The target is a bacterial protein with an amidohydrolase-related domain. Its site centered on a strand near the N-terminus, flanked by loops and helices.

Target sequence: MDTAGIEEALVYHIVARDADPALGNRLLHEEIAGNDRLHPVWVVIPHHTGEMPKPKKLLKKMDARGVKAVRMYPTKDQQSFSLEEWNSGELLGALEEARVPLILEIEIVWWEAVARILKNHPKLPVIIADANYRHNRFTYPLFKKYKNLCVETTRHFGAGVYEDIVGKFGSHPILFGTNMPRYTGTAAVSMLTYADIPLKDKKAIAGGNLRKLLKAALS

Starting design, a 68-residue minibinder: SRLTKKEIQFFVAAQVLRDAGRELSPEELAEAVYRRARRQGYDDFTLADGRRAEETFMRLGIFFFDSS

Structure prediction before any mutation:
Amino acid sequence: MDTAGIEEALVYHIVARDADPALGNRLLHEEIAGNDRLHPVWVVIPHHTGEMPKPKKLLKKMDARGVKAVRMYPTKDQQSFSLEEWNSGELLGALEEARVPLILEIEIVWWEAVARILKNHPKLPVIIADANYRHNRFTYPLFKKYKNLCVETTRHFGAGVYEDIVGKFGSHPILFGTNMPRYTGTAAVSMLTYADIPLKDKKAIAGGNLRKLLKAALS
Amino acid sequence: SRLTKKEIQFFVAAQVLRDAGRELSPEELAEAVYRRARRQGYDDFTLADGRRAEETFMRLGIFFFDSS
Repeated sequence: MDTAGIEEALVYHIVARDADPALGNRLLHEEIAGNDRLHPVWVVIPHHTGEMPKPKKLLKKMDARGVKAVRMYPTKDQQSFSLEEWNSGELLGALEEARVPLILEIEIVWWEAVARILKNHPKLPVIIADANYRHNRFTYPLFKKYKNLCVETTRHFGAGVYEDIVGKFGSHPILFGTNMPRYTGTAAVSMLTYADIPLKDKKAIAGGNLRKLLKAALS
Repeated sequence: SRLTKKEIQFFVAAQVLRDAGRELSPEELAEAVYRRARRQGYDDFTLADGRRAEETFMRLGIFFFDSS
């Protein structure tokens, strides 16, 4: 007797996003203990204040705990730091060397900062959460120029967009997933299911692309 | 084999929210998780376990993906 539709998930703790990253990351592991289908994502900040370890030590701690991806929340209302090289460059470089994916929400980090990160860290996998078709004027030139950008589209990939991106760039830059609790499911699943693209590309988008990134991290 | 209560809490809640197509109140989510878990044969799953699912979802950001 099984739960229908059981999936895997990447999870992070909102205390790490909105308050204290080290505390929130610790609380995350307490929350997910005993659930092998939940994969921890740490929220990280640069090491300058000593609140986080230096990047190499941070990566060792992540490896010890099975953490293969990170999020950053640099805005004033969250963790208040800069993604520019003078502030985050050492951390971004260490993540790049380890091939640890960096997940950024586009509503709080805009395309100009994303473009600078991609340029300065061409081996760092960068995943942009909640992208939608209105962002194509930004993403298409970035897909053309950089191979390390992925976009995640939970709910708002418009008609024909899968076909257009796959035709122009292949399927590797697209990640499909669900962002709970806001997921309304059926329309987003239908858009991928009925997209006129090869089955291999649908499988890559549905989970294979993300799984490949996570497998390479810290290897 | 059988899912743990924590696994039921996360993944049954995700299914409930996916199928609902709208935001649910804390009470609606807790009850829906409880009913769905018991329908799936988790007979020791209680309404209090469903309430813990809602509390956990409020503390975590979650991105589900197809692992197959």

The binder paired its C-terminal strand with target Glu8 through Tyr12 and laid its first helix alongside. All structures and outcomes here were computed, not measured in an experiment. Each variant was built on and compared with the reference, the best design so far.

## R18H+G41I

Binder Arg18 formed a salt bridge with target Glu7, while Gly41 had no steady contact. Predicted binding dropped, and no reliable pose emerged. The lost bridge or the bulk replacing a flexible loop glycine could have been responsible.

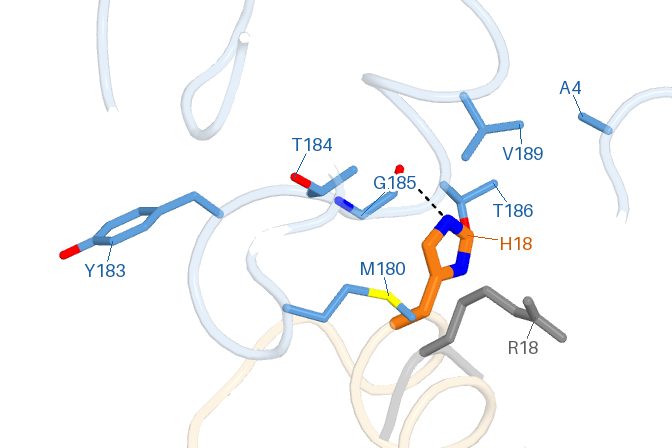
R18H near target Met180 and Tyr183 to Thr186, with the old side chain gray, the new one orange and target residues blue. Throughout, dashed lines are the polar contacts of just the one model drawn; the text goes by what most predictions agree on, which may be fewer bonds.

## F10E+S68G

Binder Phe10 packed against target Leu38, and Ser68 made a backbone hydrogen bond to target Arg211. The variant was predicted to bind worse than the reference, and its placement was uncertain. Charged glutamate is probably a poor partner for leucine, though S68G may have contributed.

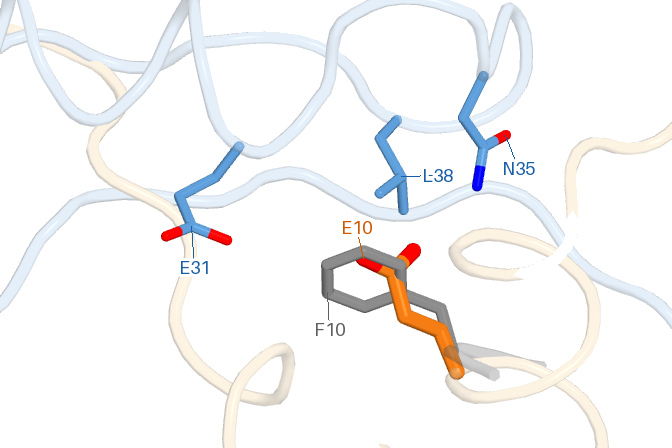
F10E, overlaid on the reference pose, with target Glu31, Asn35 and Leu38.

## Q15S+R18Y

Binder Gln15 rested on target Thr3, and Arg18 bridged to target Glu7. Predicted affinity was similar. Ser15 kept the Thr3 contact, while Tyr18 only grazed target Thr178, Gly185, Thr186 and Val189. The salt bridge thus seemed dispensable. The reference stayed unchanged.

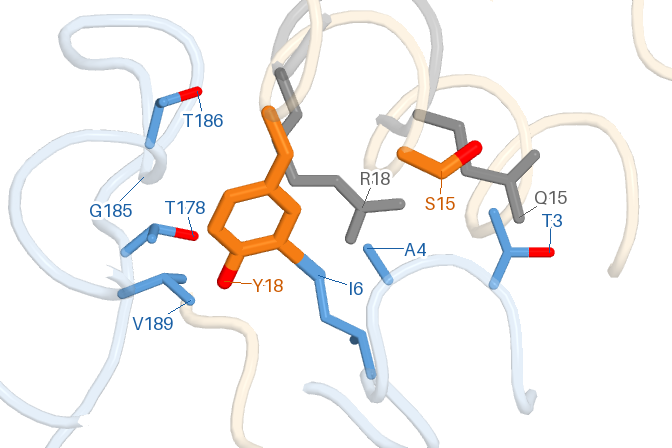
Q15S+R18Y with target Thr3, Thr178, Gly185, Thr186 and Val189.

## F10S+S67D

Binder Phe10 touched target Leu38, while Ser67 packed on target Glu8 and made a backbone hydrogen bond to Arg211. The variant underperformed in the prediction and could not be placed with confidence. Serine offers leucine little to pack against, and aspartate may have repelled Glu8.

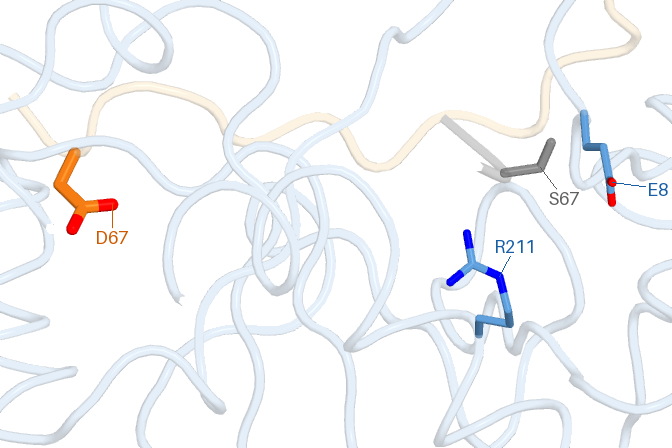
S67D, overlaid on the reference pose, with target Glu8 and Arg211.

## G21E+D66P

Binder Gly21 brushed target Thr184. Asp66 packed on target Ala206 and made backbone hydrogen bonds to it and Arg211. The mutations made the binder stickier in the model, and this variant became the reference.

Glu21 had no steady contact. Pro66, lacking an amide hydrogen, lost the bond to Ala206 but kept its other contacts. Binder Lys6, Phe64 and Phe65 gained packing on target Leu38, Ile6 and Arg211, respectively. Proline may have stiffened the strand's end favorably, but neither mutation was tested alone.

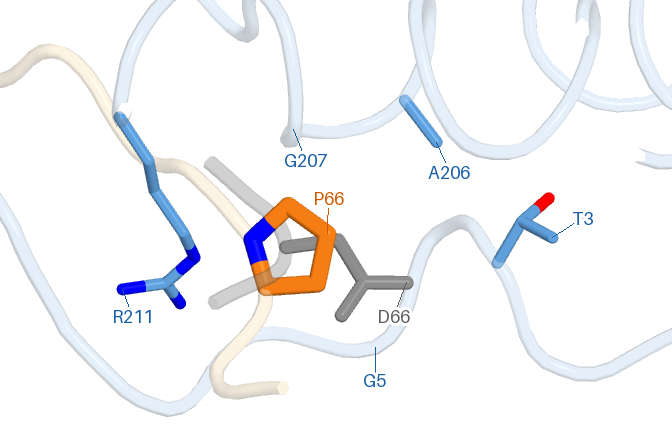
D66P with target Ala206, Gly207 and Arg211.

## E7D+I62L

Binder Glu7 packed on target Asn35 and Arg37 and hydrogen-bonded to the backbone of Asp36 and Arg37. Binder Ile62 packed on target Val11. Predicted binding fell sharply, leaving no trustworthy pose. Aspartate has a shorter reach, and leucine lacks the beta branching that suits strands, so either conservative swap might have mattered.

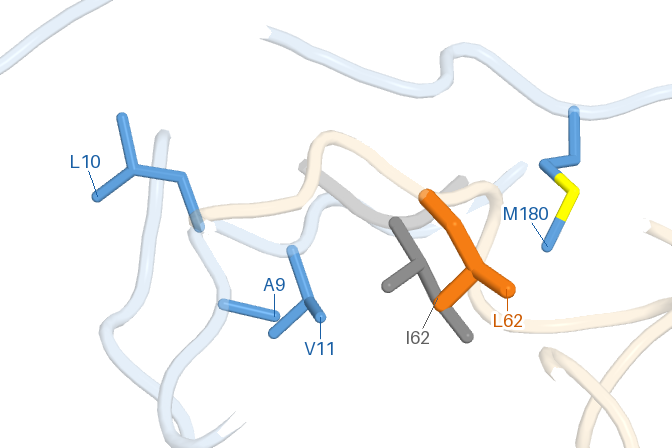
I62L with target Ala9, Leu10, Val11 and Met180.

## K6E+A20L

Binder Lys6 formed a salt bridge and a hydrogen bond with target Glu31 and packed on Asn35 and Leu38. Ala20 barely reached target Gly185. The model had this variant binding worse, with no settled arrangement. Reversing the charge beside Glu31 was a plausible cause, although the bulkier Leu20 could also have interfered.

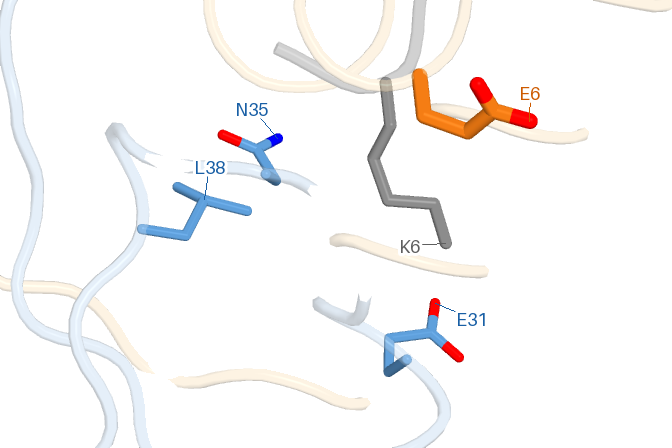
K6E with target Glu31, Asn35 and Leu38.

## S1W+L3Y

Binder Ser1 made a backbone hydrogen bond to target Arg37, which Leu3 also packed against. Predicted affinity was lower. Trp1 found no steady partner, while Tyr3 packed on and hydrogen-bonded to Arg37. Binder Glu7 gained a salt bridge there, but Thr4 lost target Asn35 and Lys6 lost its bridge to target Glu31. The new contacts apparently did not repay the losses.

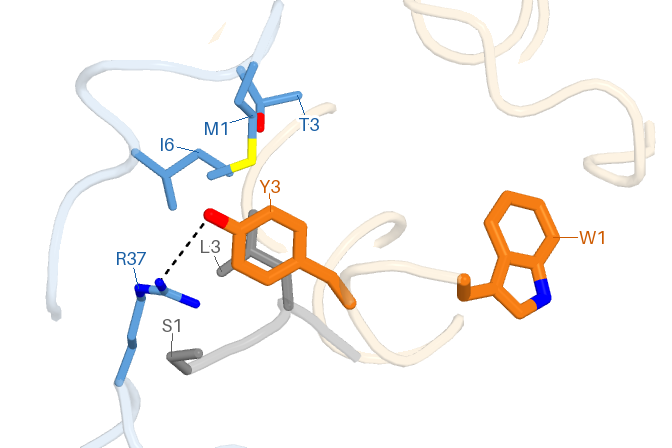
S1W+L3Y with target Met1, Thr3, Ile6 and Arg37.

## F10K+F63K

Binder Phe10 packed on target Leu38. Phe63 paired its backbone with target Leu10 and packed against Leu10, Glu152 and Leu210. The variant fell far short of the reference in the prediction, and its pose was unresolved. Placing charges against these leucines likely disrupted hydrophobic packing.

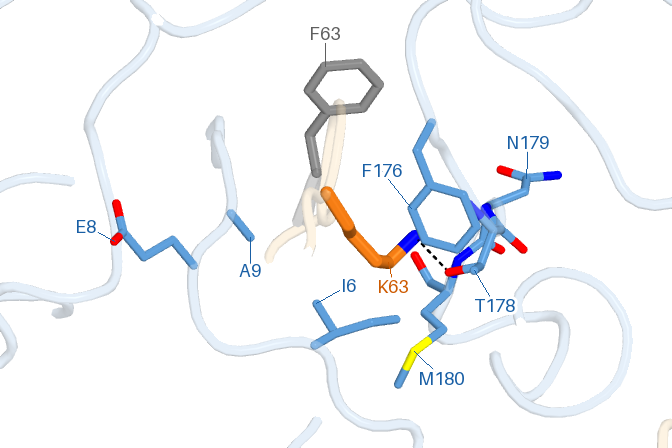
F63K with target Ala9, Phe176, Thr178, Asn179 and Met180.

## L3D+I62L

Binder Leu3 lay against target Arg37, and Ile62 against target Val11. The modelled binder became less sticky and had no dependable position. Aspartate could in principle have paired with Arg37, but nothing showed that it did. This repeat of I62L raised suspicion of leucine without isolating its effect.

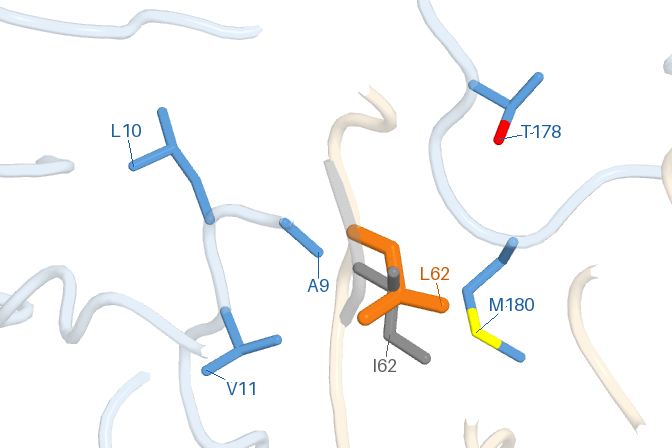
I62L with target Ala9, Val11, Thr178 and Met180.

## S1K+F64N

Binder Ser1 made its backbone bond to target Arg37, and Phe64 covered target Ile6, Ala9 and Met180. Predicted binding declined, with no convincing pose. Small, polar asparagine probably covered that greasy patch poorly, and Lys1 may have repelled Arg37.

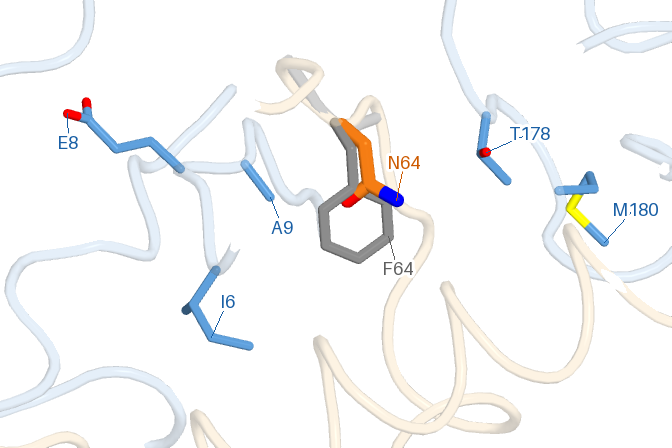
F64N with target Ile6, Ala9, Thr178 and Met180.

## F11R+M58S

Binder Phe11 packed among target Ile6, Glu7, Glu8, Arg37 and Leu38, while Met58 skimmed target Ile14. The variant was predicted to bind far better and became the reference.

Arg11 formed a salt bridge with target Asp2, despite sitting near the like charge of Arg37. Ser58 still only skimmed Ile14. Binder Ala14 gained packing on target Glu7, and Leu17 gained packing on target Thr178 and a backbone bond with Thr184. Meanwhile binder Ser1 and Leu3 let go of target Arg37, and Thr4 lost its bond to target Asn35. Arginine plausibly suited this acidic stretch and helped reseat the helix, though M58S may share the credit.

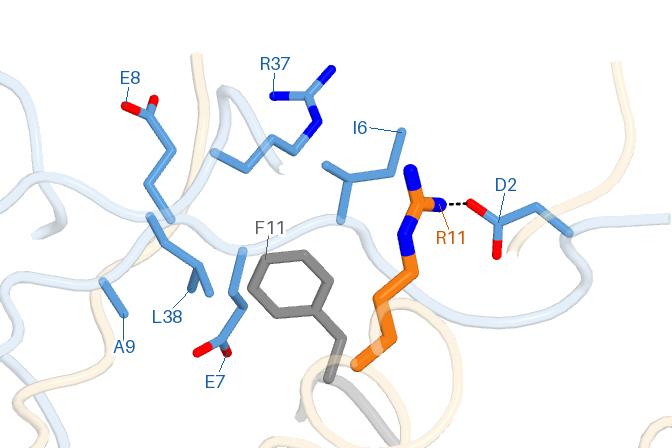
F11R with target Asp2, Ile6, Glu7, Glu8, Arg37 and Leu38.

## R52E+T56I

Binder Arg52 had no steady contact, and Thr56 lightly touched target Glu31. Predicted affinity was much lower. The replacements were no more engaged, yet binder Arg11 lost target Asp2 and Glu7 lost target Asn35, while binder Asp19 and Ala20 gained backbone bonds to target Thr186. The local contacts did not explain this rearrangement.

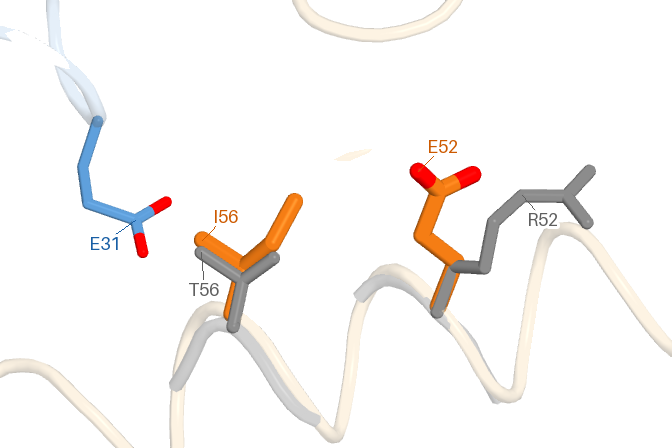
R52E+T56I with target Glu31.

## E7D+A32E

Binder Glu7 now packed on target Asn35, while Ala32 made no lasting contact. The variant trailed the reference badly in the prediction. Asp7 kept the packing and added a hydrogen bond to Asn35, and Glu32 stayed off the target. However, binder Leu17 lost target Thr178, and Leu60 lost target Val11. Either mutation might have shifted the binder enough to loosen that packing.

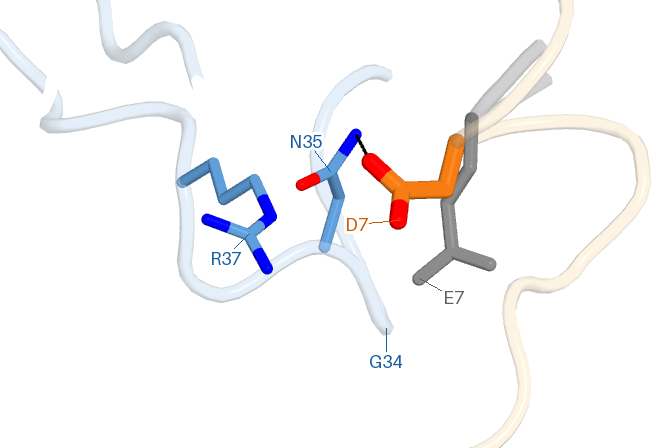
E7D with target Gly34, Asn35 and Arg37.

## K6L+A32E

Binder Lys6 hydrogen-bonded to the backbone of target Glu31, and Ala32 had no regular target partner. The model made this variant much less sticky and could not dock it reliably. Leucine's side chain cannot donate that bond, but A32E, present again, might instead have disturbed the binder's own fold.

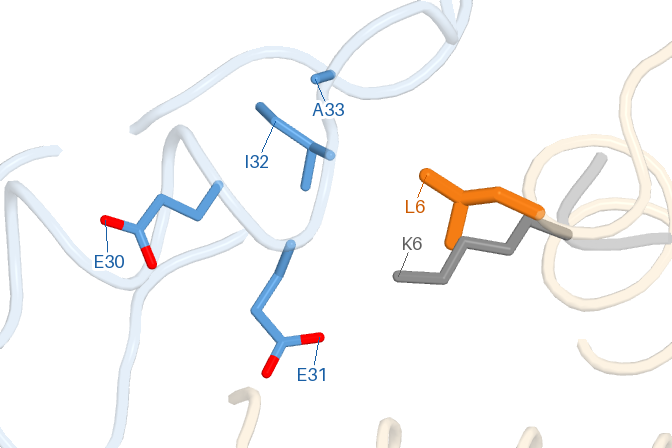
K6L with target Glu30, Glu31, Ile32 and Ala33.

## R11N+L60I

Binder Arg11 bridged to target Asp2, and Leu60 packed on target Val11, His13 and Glu31. Predicted binding dropped steeply. Asn11 merely packed on target Ile6, and Ile60 retained only Glu31. Binder Gln15 lost target Ala4, and Leu17 lost target Thr178 and Thr184. Both the missing charge and the altered branching probably cost something.

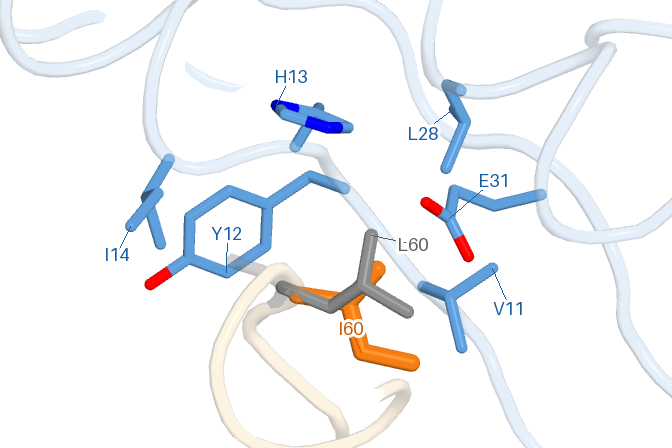
L60I with target Val11, His13, Ile14 and Glu31.

## E7F+R11E

Binder Glu7 rested on target Asn35, and Arg11 paired with target Asp2 close to Arg37. The variant was predicted to bind far worse. Phe7 still packed on Asn35, and Glu11 formed a salt bridge with Arg37 instead. Binder Ala14, Gln15 and Leu17 lost packing on target Glu7, Ala4 and Thr178, respectively. Switching partners may have pulled the helix out of place, although E7F could also have done so.

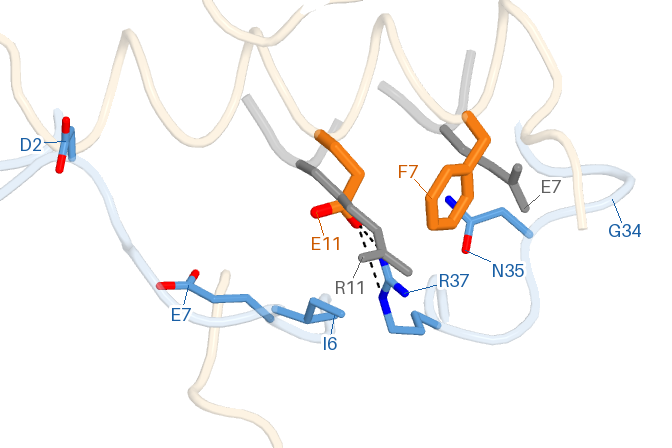
E7F+R11E with target Asp2, Asn35 and Arg37.

## What the target wants

The best design carried G21E+D66P and F11R+M58S. It had a confidently modelled interface and was predicted to bind far better than the start.

Final sequence: SRLTKKEIQFRVAAQVLRDAERELSPEELAEAVYRRARRQGYDDFTLADGRRAEETFSRLGIFFFPSS

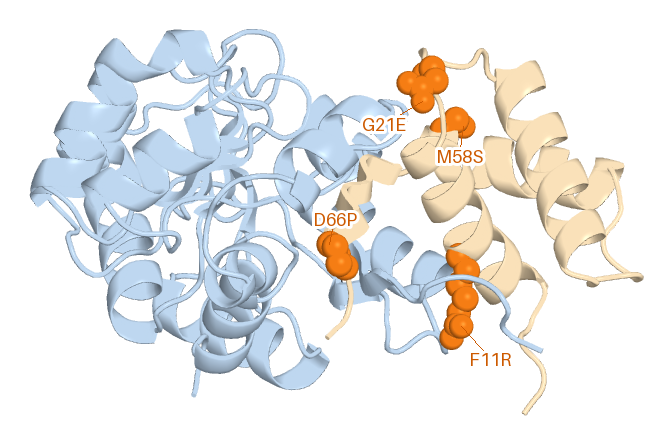
The final complex, with the target pale blue, the binder pale orange and side chains that differ from the start as orange spheres.

Because mutations came in pairs, single-position preferences remain inferences. The predictions favored a binder strand paired with target Glu8 through Tyr12 and carrying hydrophobic side chains: Leu60 and Ile62 against target Val11, Phe63 against Leu10 and Leu210, and Phe64 against Ala9 and Met180. Binder Phe65 also packed on target Leu210, and proline suited position 66.

On the binder's first helix, they favored Lys6 donating a hydrogen bond to target Glu31, Glu7 beside Asn35, aromatic Phe10 on Leu38, and a long, positive Arg11 reaching Asp2. Binder Leu17 through Glu21 held the target loop around Tyr183 to Thr186, while positions 15 and 18 tolerated serine and tyrosine together.

The predictions argued against polar replacements for binder Phe10, Phe63 and Phe64, losing the positive charge at 6 or 11, and even conservative swaps at 7, 60 and 62. A new hydrogen bond or salt bridge was no sign of progress when packing elsewhere was lost.